# Tuning a nanobody against a sterol-binding protein

The target is a sterol-binding protein from Phenylobacterium: MDGLTELTDKVRAHFSAGGASLDHSIRLDLRGEGVIRVEGATVSNAPDPADLVISVSRKDLEALAQGKLNPMTAAITGRLKVSDMGLAMSLMPQVKALLEARTGEA

The starting nanobody, numbered sequentially rather than by an antibody scheme: EVQLVESGGGVVQPGRSLRLSCAASGFTFSDYAMHWVRQAPGKGLEWIGNIKYDGTIRYNPSLKSLVTISRDDSTNTLYLQMNSLRAEDTAIYYCARGDEELGTIDYWGKGTLVTVSS

Predicted complex (target, then binder):
């Protein structure tokens, strides 16, 4: 598994390469392995507040990145814990992009 | 015990409208976010939208123009209005209760079948 720094660098590269800019701040909480926070095009590891917080295990993050786990289904069934289900679902394309950023897959 | 009972499903022609109801019991309905989720034959679960206790409503962006969610806390009833129905809207429609502490859906109804067919 990649360390937090490697994962963060991949997320940062994804958002810089795609020109993506989020209208909402999203924080990915890796359950004791730190956080990856994205606001606009800025990516950081500080555990600052965010509009949407998504908690996921590293194992499930790998499954999402490999296409073995669907993010909408994962949120609905509780494998992704989300701070605001309605917001998460409304932002699902941006959430998918964040969850899949480490592999560079579309 | 928590119970969610959907009704109003059936066979409808394309282009028509349909209103689904969900009767809730066994919990303080006004304290919870409520969700609509559907599953078309052979497909995965698709979230339609939710309505929070404070009246905030959010929709799946792909369905936003077709659906309206409302709730009546005096009758413990959740509603889904669907307009301009298409064959692709054929699905089992589920009422579900949100668990804000866990960030998940914790209770589901049995669902009501909507078939859009000419």
């Amino acid at each position: 598994m990649d360390g937090l720094t490697e994962l963060t660098d991949k997320v940062r590269a994804h958002f810089s390469a795609g020109g993506a800019s989020l209208d909402h701040s999203i924080r990915l909480d890796l359950r004791g392995e730190g956080v990856i926070r994205v606001e606009g095009a800025t990516v950081s590891n500080a555990p600052d507040p965010a509009d949407l917080v998504i908690s996921v295990s590293r194992k499930d993050l790998e499954a999402l990145a490999q296409g073995k786990l669907n993010p909408m289904t994962a949120a609905i069934t509780g494998r992704l814990k989300v701070s605001d289900m309605g917001l998460a679902m409304s932002l699902m394309p941006q959430v998918k992009a964040l969850l899949e950023a480490r592999t560079g897959e579309a | 015990e928590v119970q969610l009972v959907e009704s109003g499903g059936g066979v409808v022609q394309p282009g028509r409208s349909l209103r689904l109801s969900c009767a809730a019991s066994g919990f303080t309905f006004s304290d919870y976010a409520m969700h609509w989720v559907r599953q078309a034959p052979g497909k995965g679960l698709e979230w339609i939208g939710n309505i929070k206790y404070d009246g905030t409503i959010r929709y799946n962006p792909s369905l936003k123009s077709l659906v309206t969610i409302s709730r009546d806390d005096s009758t413990n009833t959740l509603y889904l209005q669907m307009n301009s129905l298409r064959a692709e809207d054929t699905a089992i429609y589920y009422c579900a209760r949100g668990d804000e502490e866990l960030g998940t859906i914790d209770y589901w109804g049995k669902g009501t079948l909507v078939t859009v067919s000419s």

Nothing here is measured; every structure and every effect on binding is a model's prediction.

## The loops facing target residues 75 to 85

The first variant changes the nanobody's histidine 35 to phenylalanine, and the complex is predicted to be far more loosely bound. His35, in CDR1, rests against the target's Met85. Phenylalanine often suits methionine, but this variant cannot be placed reliably on the target, so it is only a guess that the larger ring fits poorly.

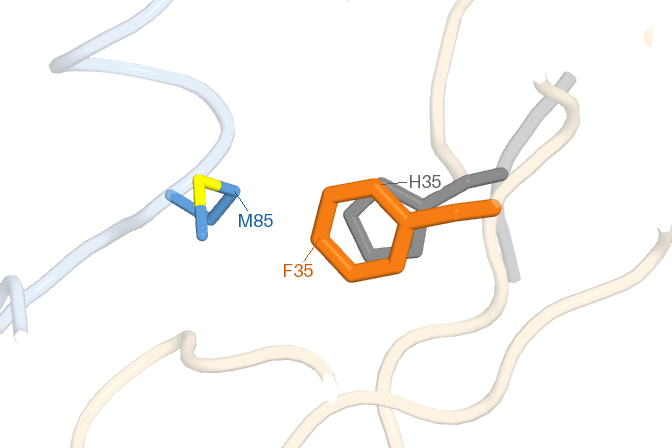
Histidine 35 to phenylalanine beside target Met85, with the old side chain in gray, the new one in orange and the target in blue. Dashes in these pictures mark polar contacts in a single prediction; the discussion ignores those that don't recur across predictions.

For threonine 104 to phenylalanine, in CDR3, the predicted outcome is a loss of affinity. Thr104 lies against target Gly78, where the lack of a side chain allows a close approach. A ring may need more room than this spot offers, though its placement is uncertain.

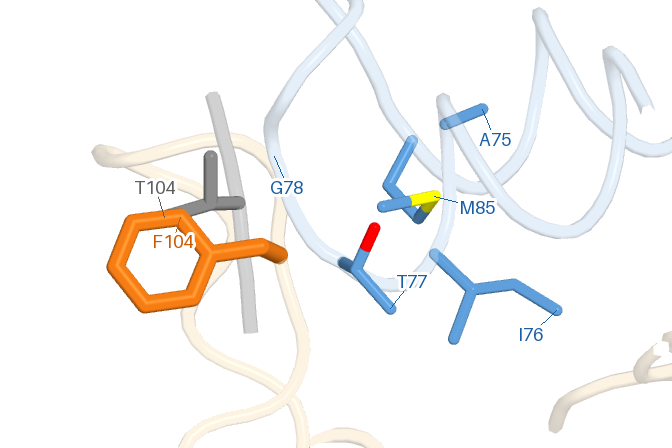
Threonine 104 to phenylalanine, near target Ile76, Thr77 and Gly78.

The model judges lysine 52 to tyrosine, in CDR2, strongly detrimental. Lys52 forms a salt bridge with target Asp84. The variant has no trustworthy pose, but tyrosine cannot supply a positive charge, so losing that pairing is a likely cause.

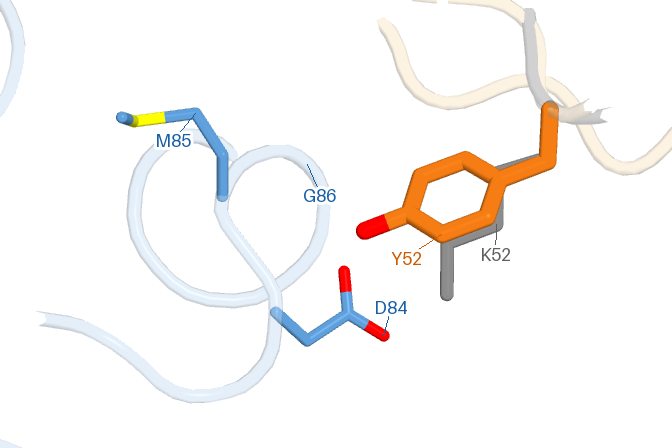
Lysine 52 to tyrosine, overlaid on the earlier design's pose, with target Asp84, Met85 and Gly86.

Changing threonine 104 to glycine is expected to reduce affinity sharply, and the binding geometry becomes uncertain. Glycine removes the side chain from the residue that meets target Gly78 and may make CDR3 floppier. Taken with the phenylalanine result, this suggests that a modest side chain suits the position.

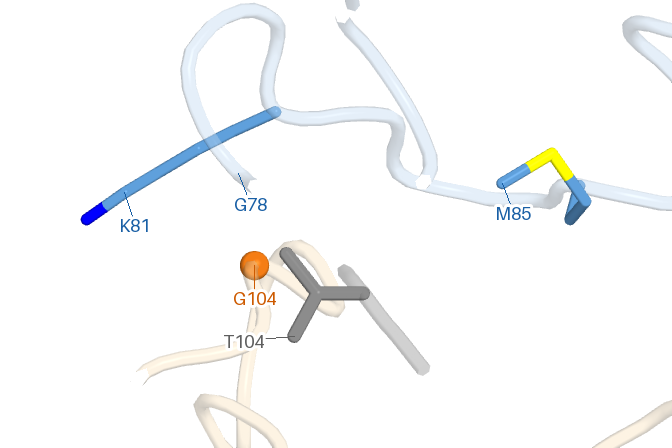
Threonine 104 to glycine, with target Gly78, Lys81 and Met85.

Histidine 35 to phenylalanine together with leucine 102 to glutamate gives a much worse predicted binder. Leu102, in CDR3, only grazes target Lys81. Glutamate could in principle pair with that lysine, but no dependable structure supports this. Since Phe35 is already very damaging alone, the glutamate's own effect is unknown.

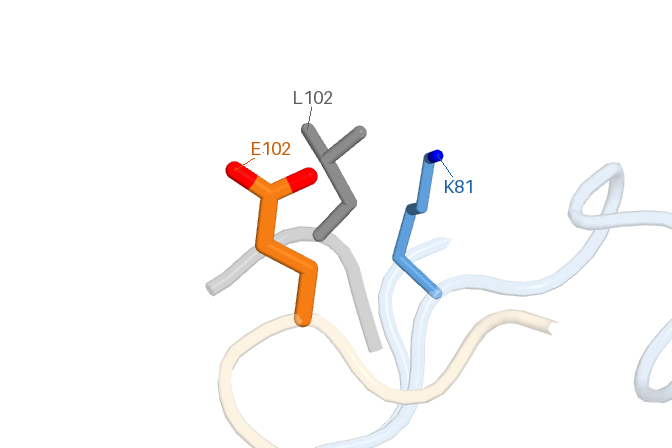
Leucine 102 to glutamate, beside target Lys81.

With isoleucine 105 to tyrosine, the modelled complex seems more loosely bound. Ile105, also in CDR3, brushes target Ile76 and Met85. A bulky ring with a polar tip may be a poor match for these hydrophobic neighbours, although the model cannot settle where it goes.

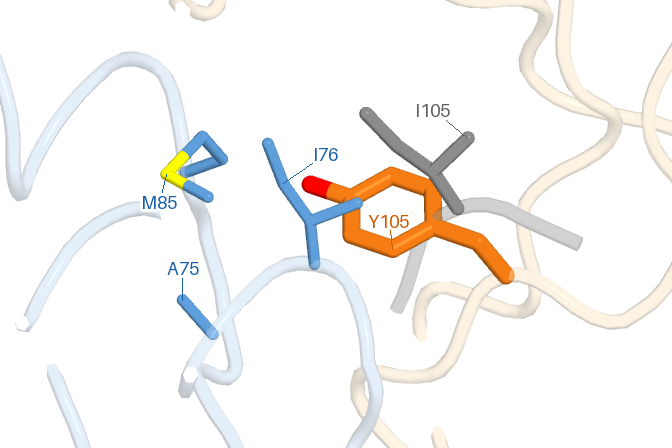
Isoleucine 105 to tyrosine, with target Ala75, Ile76 and Met85.

For glutamate 101 to arginine, the prediction is essentially no change in affinity. Neither side chain keeps a steady contact with the target, which probably explains why this CDR3 position tolerates a reversed charge.

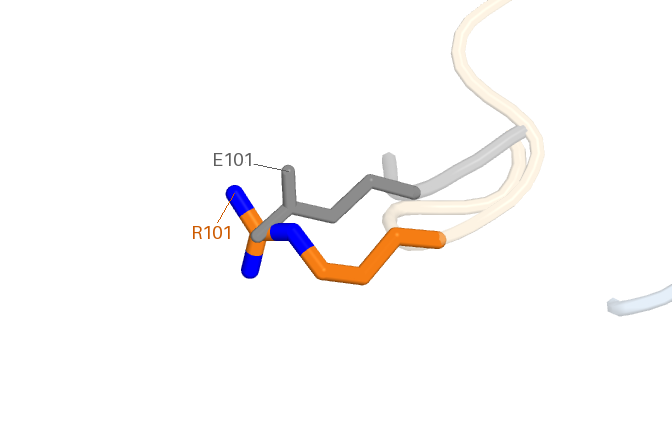
Glutamate 101 to arginine, with no target residue close enough to draw.

Glycine 103 to leucine is computed to be highly detrimental. Gly103 skims target Ala75, Leu80, Lys81, Val82 and Met85, while the leucine variant finds no convincing pose. A branched side chain may crowd this stretch or alter the turn of CDR3. The starting sequence remains the best design so far.

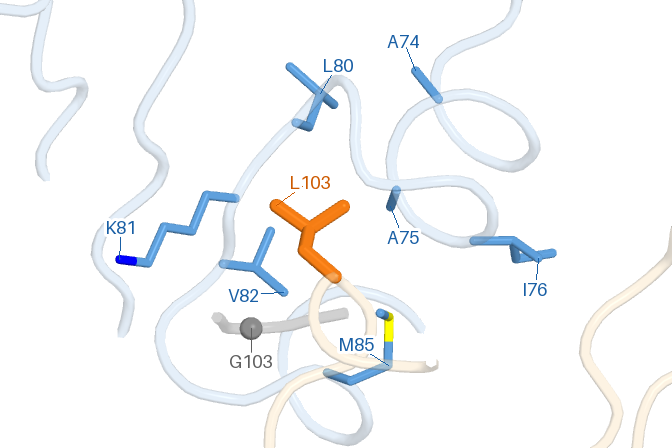
Glycine 103 to leucine, overlaid on the earlier design's pose, near target Ala75, Leu80, Lys81, Val82 and Met85.

Incorporating leucine 102 to arginine and isoleucine 105 to leucine is expected to boost affinity. Arg102 makes only glancing contact with target Lys81, as leucine did. Leu105, however, now packs against target Met85, which isoleucine merely brushed. Moving the side chain's branch one carbon outward may improve that hydrophobic fit, but neither mutation is tested alone, so the gain belongs to the pair. Both are carried forward.

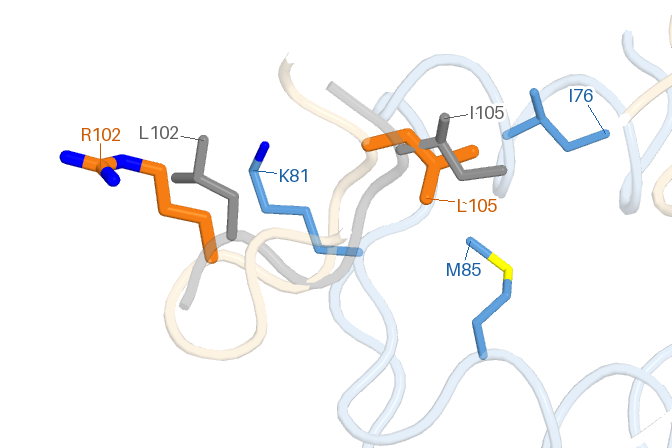
Isoleucine 105 to leucine and leucine 102 to arginine, with target Ile76, Lys81 and Met85.

On this new background, glycine 103 to methionine makes no real difference to predicted binding. Where glycine lightly touched target Lys81 and Val82, methionine lies against both and reaches Ser83. The nanobody's Pro61 also gains contact with target Met89. Unbranched methionine may be easier to accommodate than leucine, though the backgrounds differ. The added contacts bring no evident benefit, and Gly103 stays.

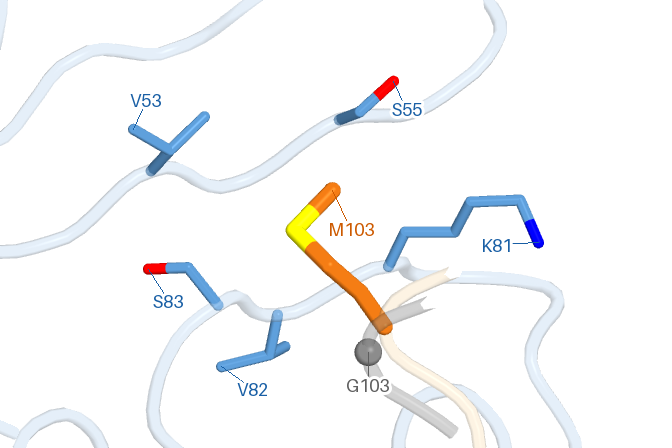
Glycine 103 to methionine, near target Lys81, Val82 and Ser83.

## CDR2 and the surface around target Gly86

With arginine 58 to tyrosine, the modelled complex seems about as tightly bound as the best design so far. Both side chains rest on target Gly86 and Leu87. A ring can apparently stand in for arginine's long stem and flat tip, which suggests that the charge is dispensable here.

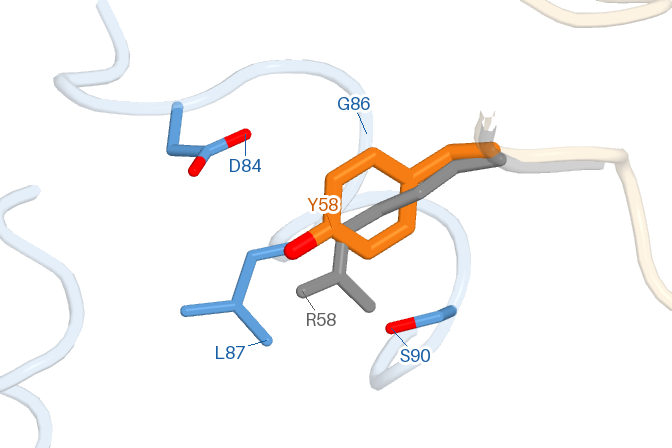
Arginine 58 to tyrosine, with target Asp84, Gly86, Leu87 and Ser90.

For arginine 58 to asparagine, predicted affinity is again about unchanged. The shorter side chain keeps its contact with target Gly86 but no longer reaches Leu87, so that second contact seems to contribute little. Arg58 is retained.

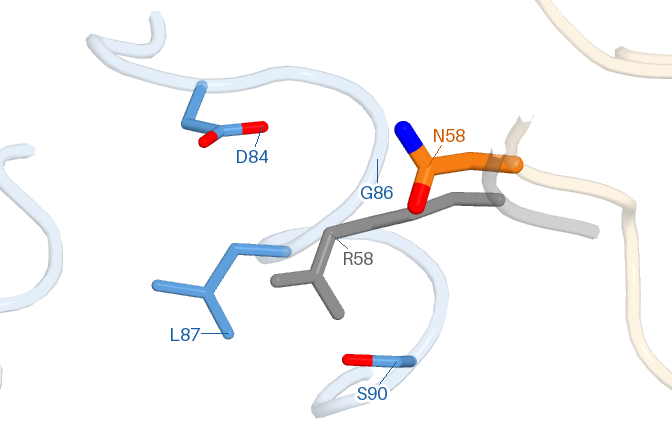
Arginine 58 to asparagine, with target Asp84, Gly86, Leu87 and Ser90.

The model finds asparagine 50 to tyrosine inconsequential. Asn50 hardly reaches target Gly86, whereas tyrosine hydrogen bonds to Asp84 and lies across Asp84, Met85 and Gly86. Meanwhile, the nanobody's Arg58 loses touch with target Leu87. The richer contacts do not explain the flat result, and the mutation is not kept.

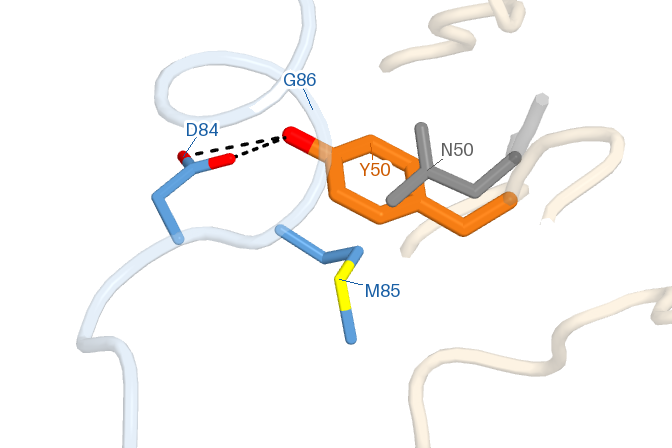
Asparagine 50 to tyrosine, with target Asp84, Met85 and Gly86.

## Target Met85 and its flanks

Introducing glycine 98 to phenylalanine, at the base of CDR3, is expected to raise affinity. Gly98 has no lasting target contact, but the ring settles against target Val82, Ser83 and Met85, plausibly filling empty space and burying hydrophobic surface. Elsewhere, the nanobody's Thr104 picks up contact with target Gly78, and its Trp47 loses contact with target Met85. This variant becomes the best design so far.

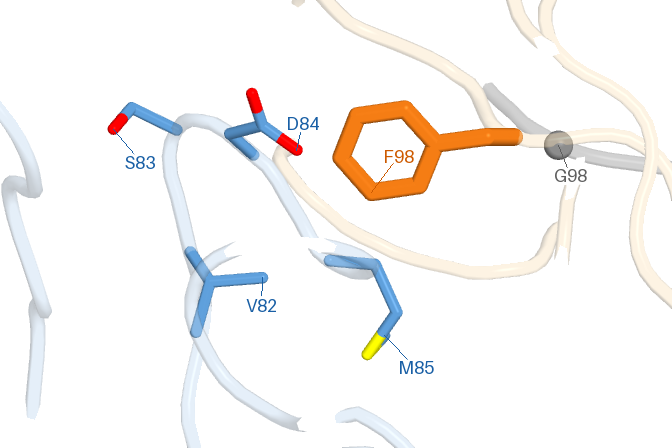
Glycine 98 to phenylalanine, with target Val82, Ser83, Asp84 and Met85.

Arginine 58 to phenylalanine leaves predicted binding much the same. In this background, arginine lies on target Gly86 and Leu87 and hydrogen bonds to Ser90. Phenylalanine gives up the hydrogen bond but packs against all three, while the nanobody's Trp47 gains contact with target Met72. The exchange appears roughly even, and Arg58 stays.

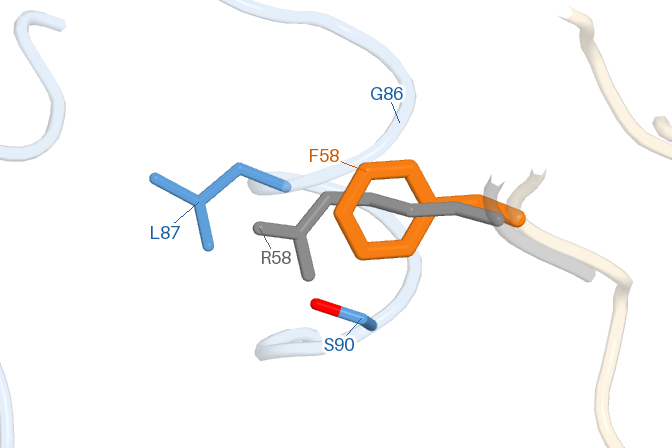
Arginine 58 to phenylalanine, with target Gly86, Leu87 and Ser90.

With histidine 35 to leucine, the complex is predicted to be more tightly bound. Both residues pack against target Met85. Leucine may offer a more hydrophobic partner than histidine without the rigid bulk of phenylalanine, which was tried on the starting design.

The framework contacts shift too. The nanobody's Val37 and Leu45 now meet target Met72, and Leu45 gains a backbone hydrogen bond to target Asn70. In exchange, Leu45 leaves target Ile76, and Thr104 in CDR3 leaves target Gly78. The benefit may therefore come partly from a different seating of the nanobody. Leu35 is carried forward.

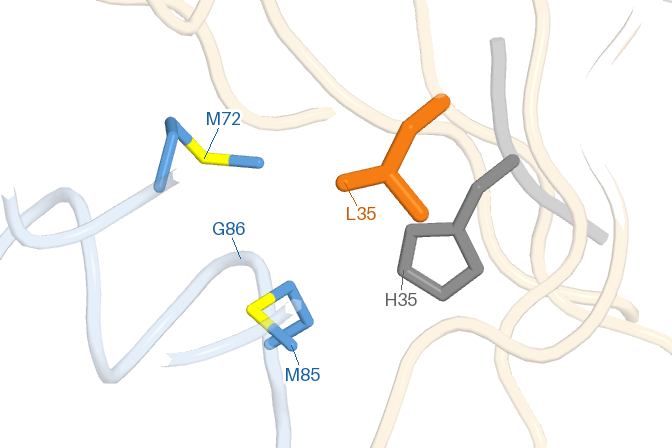
Histidine 35 to leucine, with target Met72, Met85 and Gly86.

For arginine 58 to tryptophan combined with phenylalanine 98 to isoleucine, the predicted outcome is a large loss of affinity. Trp58 keeps target Gly86 but trades Leu87 for Ser90. Phe98 spans target Val82 through Met85, whereas Ile98 reaches only Met85. The nanobody's Leu35 also loses target Met85, and its Trp47 loses target Gly86 and Ser90. Thinner packing around Met85 is a plausible cause, but the two mutations cannot be separated, and neither is kept.

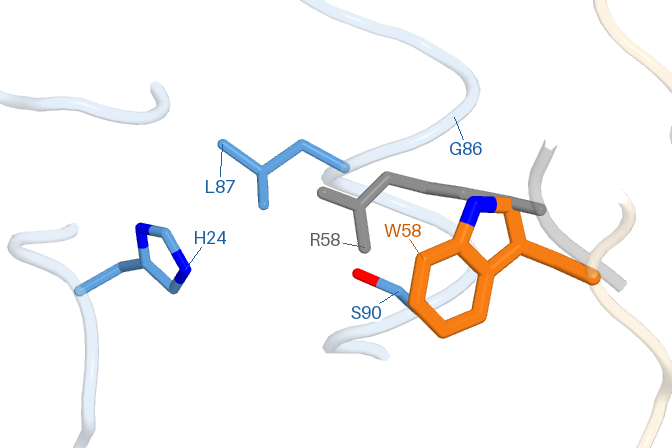
Arginine 58 to tryptophan, with target His24, Gly86, Leu87 and Ser90.

The variant pairing arginine 58 to tyrosine with glycine 103 to phenylalanine is computed to be strongly detrimental. Tyr58 keeps target Gly86 and Leu87 and adds Ser90. Phe103 touches target Val53, Lys81, Val82 and Ser83, but the hydrogen bond between the backbones of Gly103 and target Val82 disappears.

The nanobody's Leu45 returns to target Ile76, and its Asn50 hydrogen bonds to the backbone of target Gly86. However, Val37 and Leu45 lose target Met72, and the bond to target Asn70 goes as well. Tyr58 alone was neutral earlier, which casts suspicion on Phe103, but that test used a different background. Neither mutation is kept.

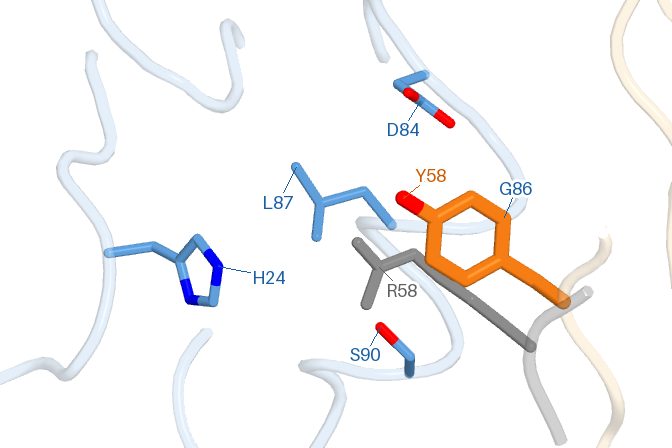
Arginine 58 to tyrosine, with target His24, Asp84, Gly86, Leu87 and Ser90.

## The whole interface

The best design overall carries histidine 35 to leucine, glycine 98 to phenylalanine, leucine 102 to arginine and isoleucine 105 to leucine. It is predicted to bind far better than the starting nanobody, and its interface is modelled with confidence.

Its sequence is: EVQLVESGGGVVQPGRSLRLSCAASGFTFSDYAMLWVRQAPGKGLEWIGNIKYDGTIRYNPSLKSLVTISRDDSTNTLYLQMNSLRAEDTAIYYCARFDEERGTLDYWGKGTLVTVSS

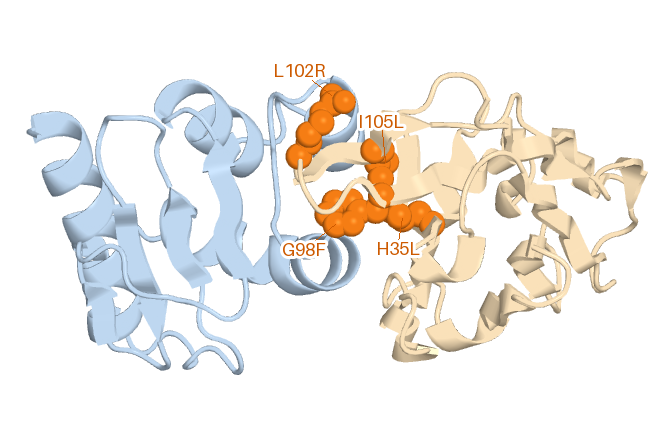
The final complex, with the target in pale blue, the nanobody in pale orange and the side chains that differ from the start as orange spheres.

The predictions favor a binder that surrounds target Met85 with well-fitted hydrophobic side chains: leucines at 35 and 105, and a phenylalanine at 98 that also covers target Val82 to Asp84. Leu105 is favored in the company of Arg102, whose own role is unresolved. The framework, left unmutated, extends the hydrophobic surface. Its Val37, Leu45 and Trp47 meet target Met72, Trp47 also covers target Gly86, Met89 and Ser90, and Trp108 joins Leu105 on target Ile76.

Around this core, the predictions favor keeping the positive Lys52 opposite target Asp84, a modest threonine at 104, now against target Lys81, and a glycine at 103 that bonds to the backbone of target Val82. Position 58 accepts tyrosine, asparagine or phenylalanine as single mutations, and position 101 accepts either charge, all without predicted gain.

They disfavor phenylalanine at 35 or 104, tyrosine at 52 or 105, glycine at 104 and leucine at 103. Isoleucine at 98 and phenylalanine at 103 are also suspect, though each is seen only alongside a mutation at 58. In these predictions, extra contact alone is not enough, and the gains come in variants that refine the hydrophobic fit around target Met85.